Biochemist: The target is a TRASH domain-containing protein from an unclassified Candidatus Omnitrophota bacterium, and the binder is an antibody Fv.

Target: MSHEGHGKASQEKSAAIDAGNKICPVTGEEIDEVAKATYEYEGKIYNFCCAGCIDEFKKEPQKYIDKVIQELESAKDAT

Starting design: VH: EVQLLESGPGLVKPSQTLSLTCTVSGGSISSKSYFWSWIRQHPGKGLEWIGYIWFGDSTDYNPSLKSRVAMSVDTSKNQFSLTLSSVTAADTAVYYCAREDPKKSAFDIWGQGTLVTVSS VL: DIQMTQSPSSLSASVGDRVTIACRASQSVEKFLNWYQQKPGKAPKLLIYAASNLESGVPSRFSGSGSGTDFTLTISSVRPEDFATYFCQQQQDFPATFGQGTKVDIK

Folding the sequences together gives this model.
């Protein structure tokens, strides 16, 4: 019965986990605080530089999730 | 310095296909860093976003026009193009090409615009 | 689609006046609201992006404020070159949509 959708930028019942990516998986650019956009997908919040980037993500989610994973793996090595 | 310039016929007859090309200089249309859009403005009216093309072949179009619109790229000429089929007088407008900078979420560079008139 | 409504549709101002233009979105666009200036026969020119950020080369007399649904463009002291039509535009959701424009004329 509680199959309602998730809310973005919300403290609703179902809190998604921030994926923590600092690089837009679509453009490959660092995400600027000024225009940062987010999208919740399968319990995680992914970070993007624009609405068009989210539109591209929706076309092939796993492709861009793999890029987020690669970024986060590389960031552990850089520290 | 990136510049955009629209080209194509200024007069199109009803039911025909409108075709426009945007030539980009000073930057590459093959980059993942920018989105490339067409935007039109009817005389004395507001602006209407038509669609974008990204990274050579990924497109999305305004639902109001989606059934009649196609966009494509010619990377060898650094150009992107618009076709709008089955035109009527309602499609008479100034057509602009524009670059979207994702870091701004805004159209930061525009072509000069080209008037397309649909008339018998 | 997110509807963008500007007010007023037109206004008259004298050089040196403070001018404000309002833009309202039919639903929240967060900070993803841009302002453009258009002079007759010319393409729009980006002034403000992400509600309040001044585009490079734009004079500091232009400023933007607001978030969510209500936004304002302000010209602190109008100059002769500022007589133009101004458009707001949201980039929160597709399709991108524009306000109907506000014409600023010389009084």

Where does the antibody sit?

Structural biologist: Against loops around V26–K36 and C49–C50, and a helical face including A51, G52, D55, E56 and K59. Target residues have no prefix, while H: and L: mark the heavy and light chains, each numbered sequentially. All structures and binding effects here are computed rather than measured, and may be mistaken.

Biochemist: What does the candidate H:S58Y/H:D60E/L:F32M do?

Structural biologist: Predicted affinity is much lower, with no reliable pose. In CDR-H2, H:S58 hydrogen-bonds to E56 and K59, and tyrosine may be too large there. H:E60 keeps a negative charge that lay near D55, and L:M32 removes a CDR-L1 ring resting on A35 and A37.

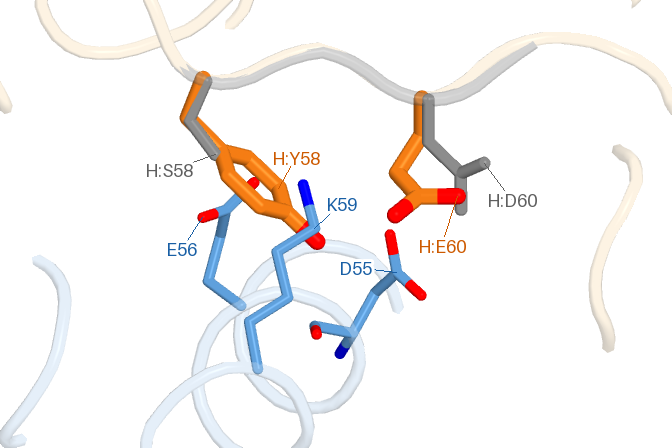
H:S58Y/H:D60E overlaid on the earlier pose near D55, E56 and K59, with old side chains gray, new ones orange and target residues blue. These views use one predicted model apiece and draw its polar contacts as dashes; the text goes by what most predictions agree on, which may be fewer bonds.

Biochemist: And H:K32R/H:W54F/L:F94I?

Structural biologist: It is predicted to bind more tightly and becomes the best design so far. H:R32 in CDR-H1 adds packing on T27, though its charge remains near K67. The smaller H:F54 ring keeps tryptophan's contacts with V26 and E56. L:I94 in CDR-L3 retains D55 but gives up A51 and G52. Their individual contributions can't be separated.

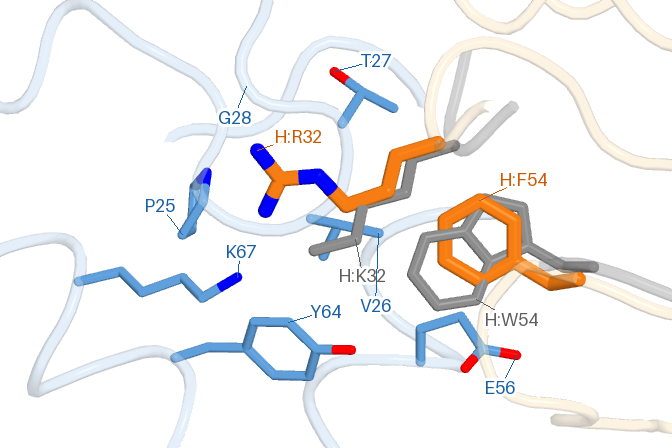
H:K32R/H:W54F beside V26, T27, E56 and K67.

Biochemist: From there, what about H:S33R/H:S105L/L:Y49L?

Structural biologist: That is expected to reduce affinity sharply, and its placement is uncertain. It removes the H:S33 hydrogen bond to E29 and the framework ring of L:Y49 on V34. Leucine might also crowd the spot where H:S105, in CDR-H3, grazes A35, C50 and A51.

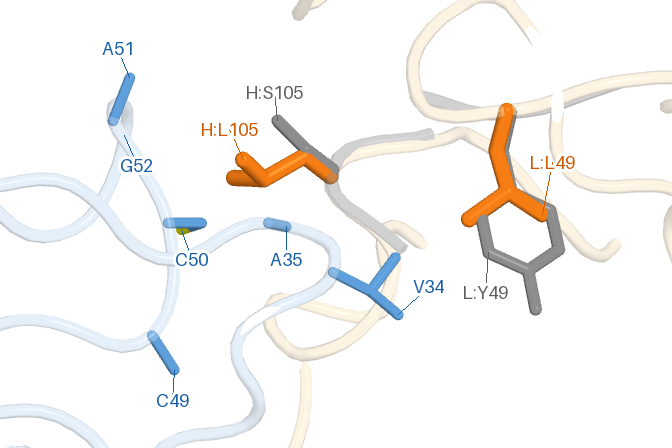
H:S105L/L:Y49L overlaid on the earlier pose near V34, A35, C50 and A51.

Biochemist: How does H:R32Q/H:P102V/H:K104I/H:S105V fare?

Structural biologist: Predicted affinity is lower. The CDR-H3 valines pack on C50, with H:V102 also reaching C49, but H:I104 makes no lasting contact. H:Q32 only brushes T27, and L:Y49 and L:A50 leave V34. Those losses may outweigh the added packing.

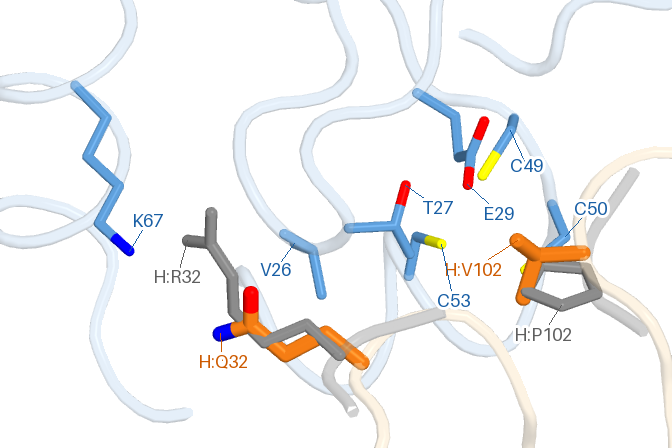
H:P102V/H:R32Q near V26, T27, C49 and C50.

Biochemist: What happens with H:D60E/L:A50E/L:N53Q?

Structural biologist: It is predicted to bind far more weakly. The longer H:E60 gains a salt bridge to K59, but in CDR-L2, L:E50 loses alanine's packing on V34 and L:Q53 has no stable contact. L:Y49 also leaves V34, and L:F32 leaves A35 and A37. A carboxylate probably suits this nonpolar patch poorly.

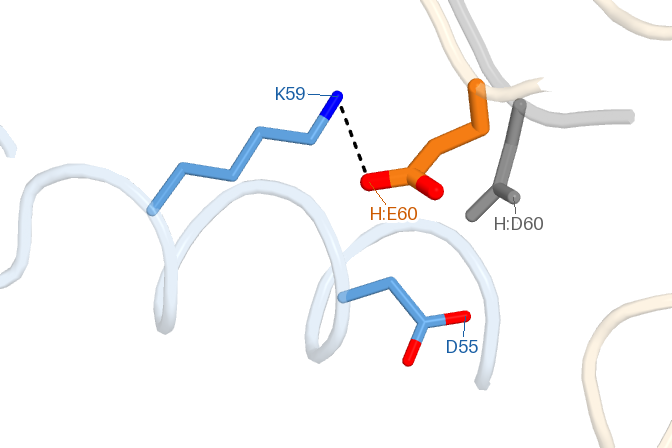
H:D60E beside D55 and K59.

Biochemist: What about H:Y52A/H:S58G?

Structural biologist: The pair is predicted to be very harmful, and no convincing pose emerges. Both CDR-H2 hydroxyls that bond to E56 disappear, along with the serine's bond to K59 and the tyrosine's packing. That plausibly strips away an anchor on the helix.

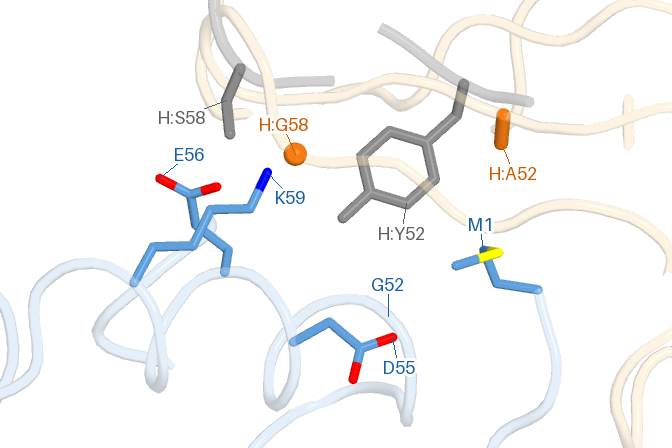
H:Y52A/H:S58G overlaid on the earlier pose near E56 and K59.

Biochemist: And H:D57G/H:D60N/L:I94Y?

Structural biologist: Predicted affinity is essentially unchanged, so these aren't kept. Neutral H:N60 hydrogen-bonds to D55, and L:Y94 packs on A51 and G52 instead of D55. Position H:57 makes no steady contact either way. Losing packing on V34 and E29 elsewhere may cancel the gains.

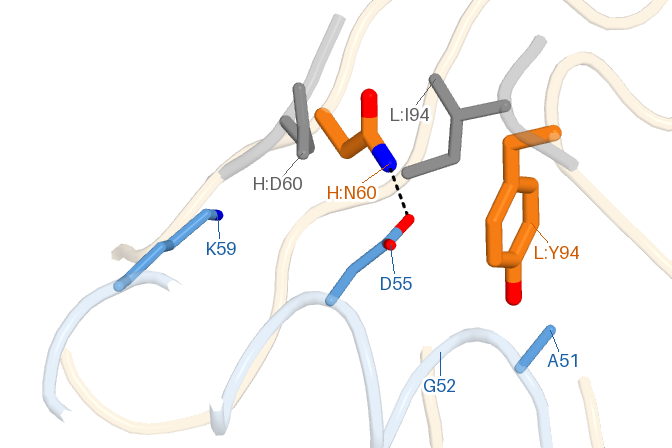
L:I94Y/H:D60N near A51, G52, D55 and K59.

Biochemist: What comes of H:F35H/L:F32D?

Structural biologist: Expected affinity falls steeply, with no dependable pose. H:F35 in CDR-H1 packs on C53 and E56, and L:F32 covers A35, A37 and A51. Polar replacements probably match these surfaces poorly, especially a charge facing three alanines.

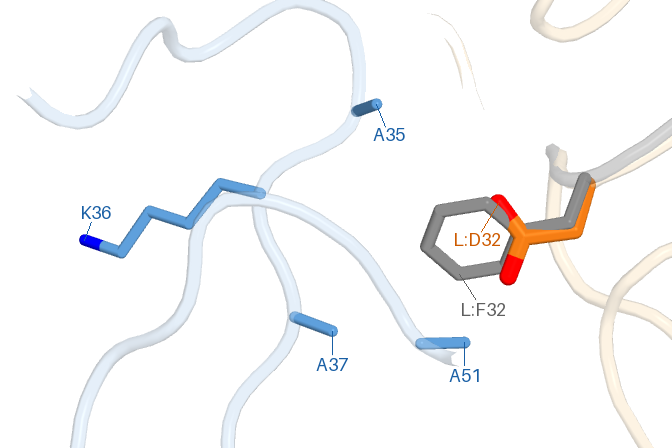
L:F32D overlaid on the earlier pose near A35, A37 and A51.

Biochemist: How about H:F35Y/H:F54L/L:Y49E/L:Q91S?

Structural biologist: Binding is predicted to be much weaker, and the pose is unresolved. The rings on V26 and V34 are lost, a hydroxyl is added to the ring by C53, and a CDR-L3 side chain skimming A51 is shortened. Any of these could contribute.

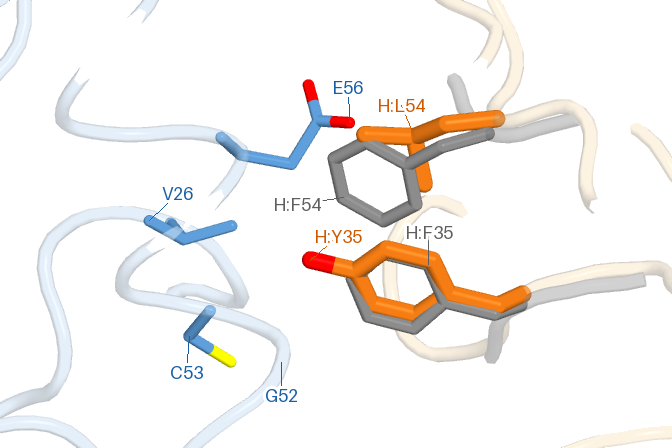
H:F35Y/H:F54L overlaid on the earlier pose near V26, C53 and E56.

Biochemist: And H:R32A/H:F35K/L:A50F/L:Q92F?

Structural biologist: This is expected to reduce affinity greatly, with no trustworthy placement. It removes the arginine on T27 and the ring on C53 and E56, while adding bulk near V34 and A51. Three different replacements of H:F35 now accompany large predicted losses, although none is isolated.

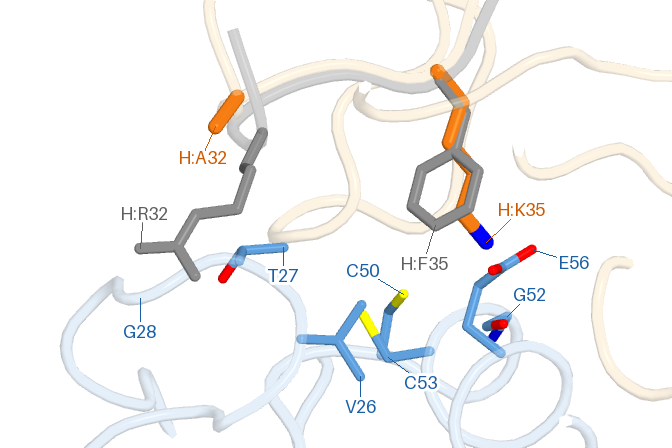
H:F35K/H:R32A overlaid on the earlier pose near T27, C53 and E56.

Biochemist: What does H:R32T/H:T59Q do?

Structural biologist: Predicted affinity is far lower, and the pose is uncertain. Threonine may be too short to reach T27 as H:R32 does. H:T59 in CDR-H2 bonds to K59 through its backbone, which glutamine could also do, so the contacts don't show what that replacement costs.

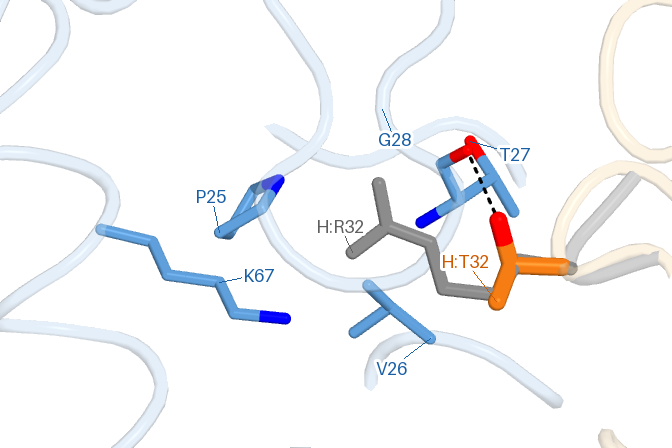
H:R32T near V26, T27 and K67.

Biochemist: What about H:D101R/L:F32Y/L:N53Y/L:A96V?

Structural biologist: The set is expected to enhance affinity and is carried forward. In CDR-H3, H:R101 forms a salt bridge with E29, where aspartate had no steady contact. H:K103 shifts its own bridge from E29 to D32 and bonds to the E30 backbone. Positive charge seems to suit this acidic loop.

L:Y32 keeps packing on A35 and A51 and adds hydrogen bonds to the A35 and K36 backbone. L:Y53 packs on V34, which asparagine only grazed, while L:V96 has no regular target contact.

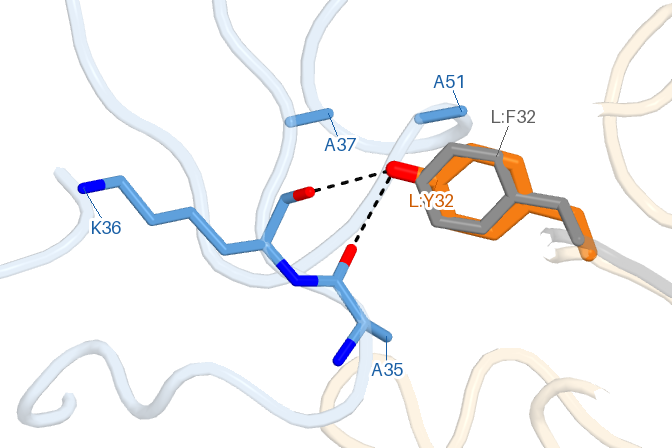
L:F32Y beside A35, K36, A37 and A51.

Biochemist: On that background, how does H:E100F/L:I94Y fare?

Structural biologist: It is predicted to be helpful, giving a new best design so far. H:F100 in CDR-H3 packs on C50, where glutamate made no lasting contact, and H:P102 shifts from C50 to C53. L:Y94 covers G52 as well as D55. The added nonpolar contact may outweigh a lost salt bridge between H:D60 and K59. L:I94Y also appeared in a neutral candidate, so its own share is unclear.

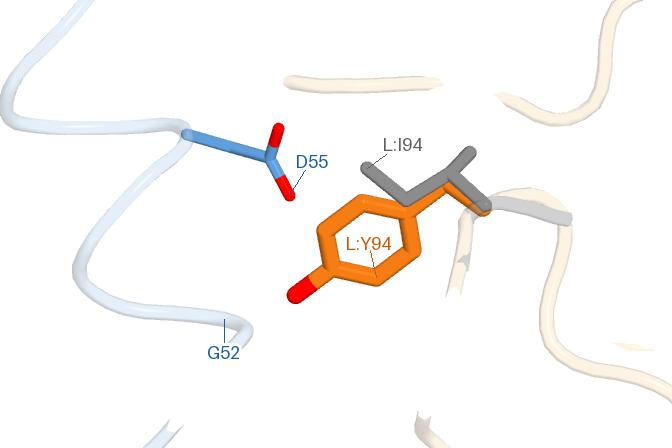
L:I94Y beside G52 and D55.

Biochemist: And H:I29V/H:D57G?

Structural biologist: It is predicted to bind more weakly. Neither position, in CDR-H1 and CDR-H2, steadily touches the target before or after, and H:R32 even gains a bond to the P25 backbone. The contacts don't explain this result.

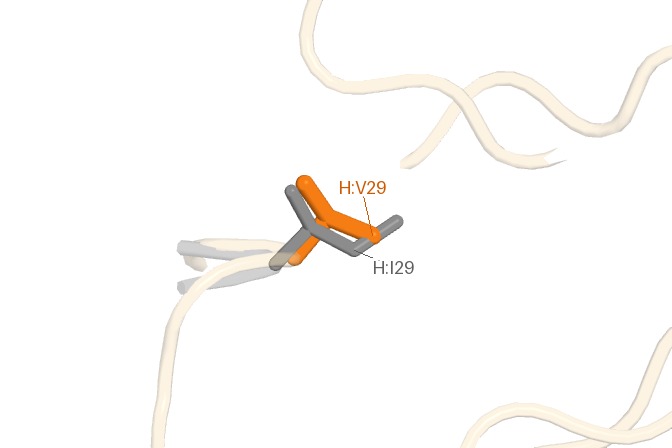
H:I29V, with the old binder overlaid on the new pose and no target residue close enough to draw.

Biochemist: What happens with H:S58T/H:K104R/L:Y94F?

Structural biologist: Predicted affinity drops heavily, with no credible pose despite the conservative chemistry. Threonine's extra methyl might disturb the bonds to E56 and K59, consistent with the losses whenever H:S58 changes. However, the larger H:R104 near A35 or the hydroxyl removed near G52 and D55 could also matter.

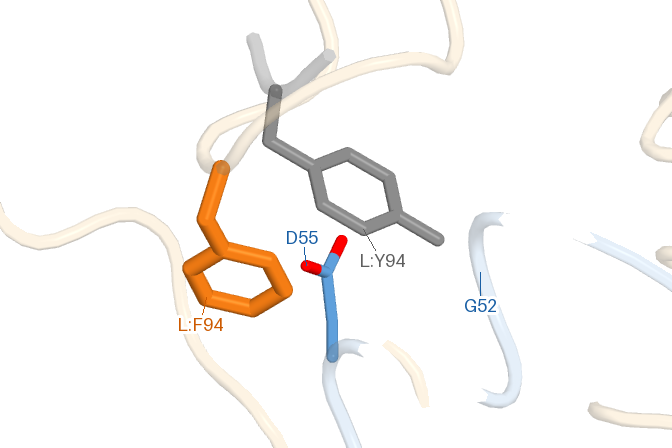
L:Y94F beside G52 and D55.

Biochemist: And H:F107Y/L:Y32F/L:Q92A?

Structural biologist: These are predicted to be harmless but no better, and aren't kept. L:F32 loses the backbone hydrogen bonds yet packs on A35, A37 and A51, suggesting that the ring matters more than the hydroxyl. Position L:92 remains marginal by A51, and H:107 in CDR-H3 still has no steady contact.

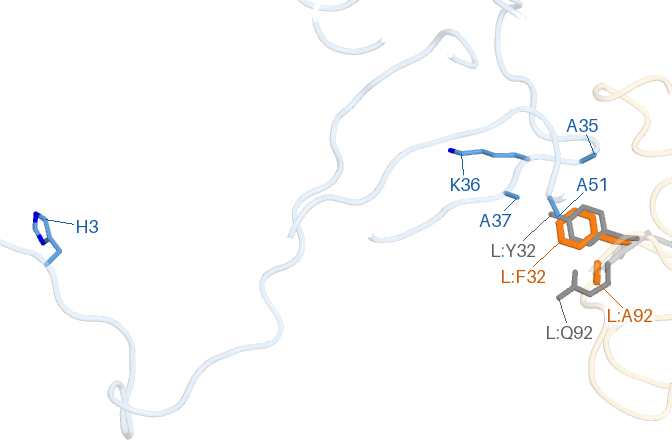
L:Y32F/L:Q92A near A35, K36, A37 and A51.

Biochemist: Which design is best overall?

Structural biologist: The one carrying H:K32R/H:W54F/H:E100F/H:D101R/L:F32Y/L:N53Y/L:F94Y/L:A96V. Its interface is confidently modelled, and its predicted affinity is much higher than at the start.

Final design: VH: EVQLLESGPGLVKPSQTLSLTCTVSGGSISSRSYFWSWIRQHPGKGLEWIGYIFFGDSTDYNPSLKSRVAMSVDTSKNQFSLTLSSVTAADTAVYYCARFRPKKSAFDIWGQGTLVTVSS VL: DIQMTQSPSSLSASVGDRVTIACRASQSVEKYLNWYQQKPGKAPKLLIYAASYLESGVPSRFSGSGSGTDFTLTISSVRPEDFATYFCQQQQDYPVTFGQGTKVDIK

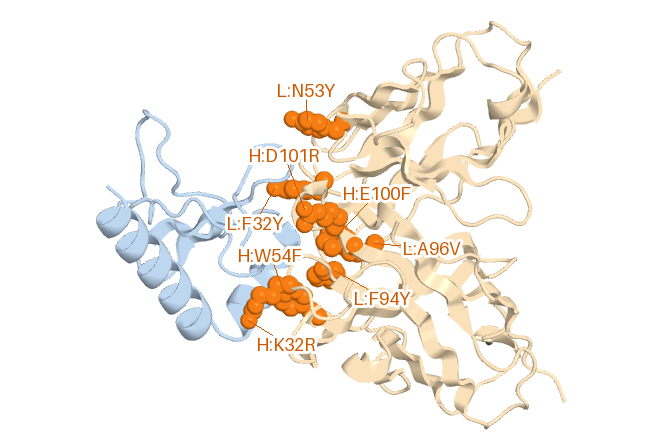
The final complex, with the target pale blue, the binder pale orange and side chains differing from the start as orange spheres.

Biochemist: What does this target want from a binder?

Structural biologist: On the helix, the predictions favor H:Y52 and a small H:S58 hydrogen-bonding to E56, with the serine also reaching K59. They favor rings at H:35 and H:54 against E56 and V26, H:F100 on C50, and L:Y94 over G52 and D55. The acidic loop suits long positive side chains, with H:R101 at E29 and H:K103 at D32, while H:R32 packs on T27. V34 and the nearby alanines suit aromatics at L:32, L:49 and L:53 beside a small L:A50.

They argue against carboxylates on that nonpolar patch, shortening H:R32, and replacing H:F35 or H:S58. Every candidate combines replacements, so these preferences remain inferences.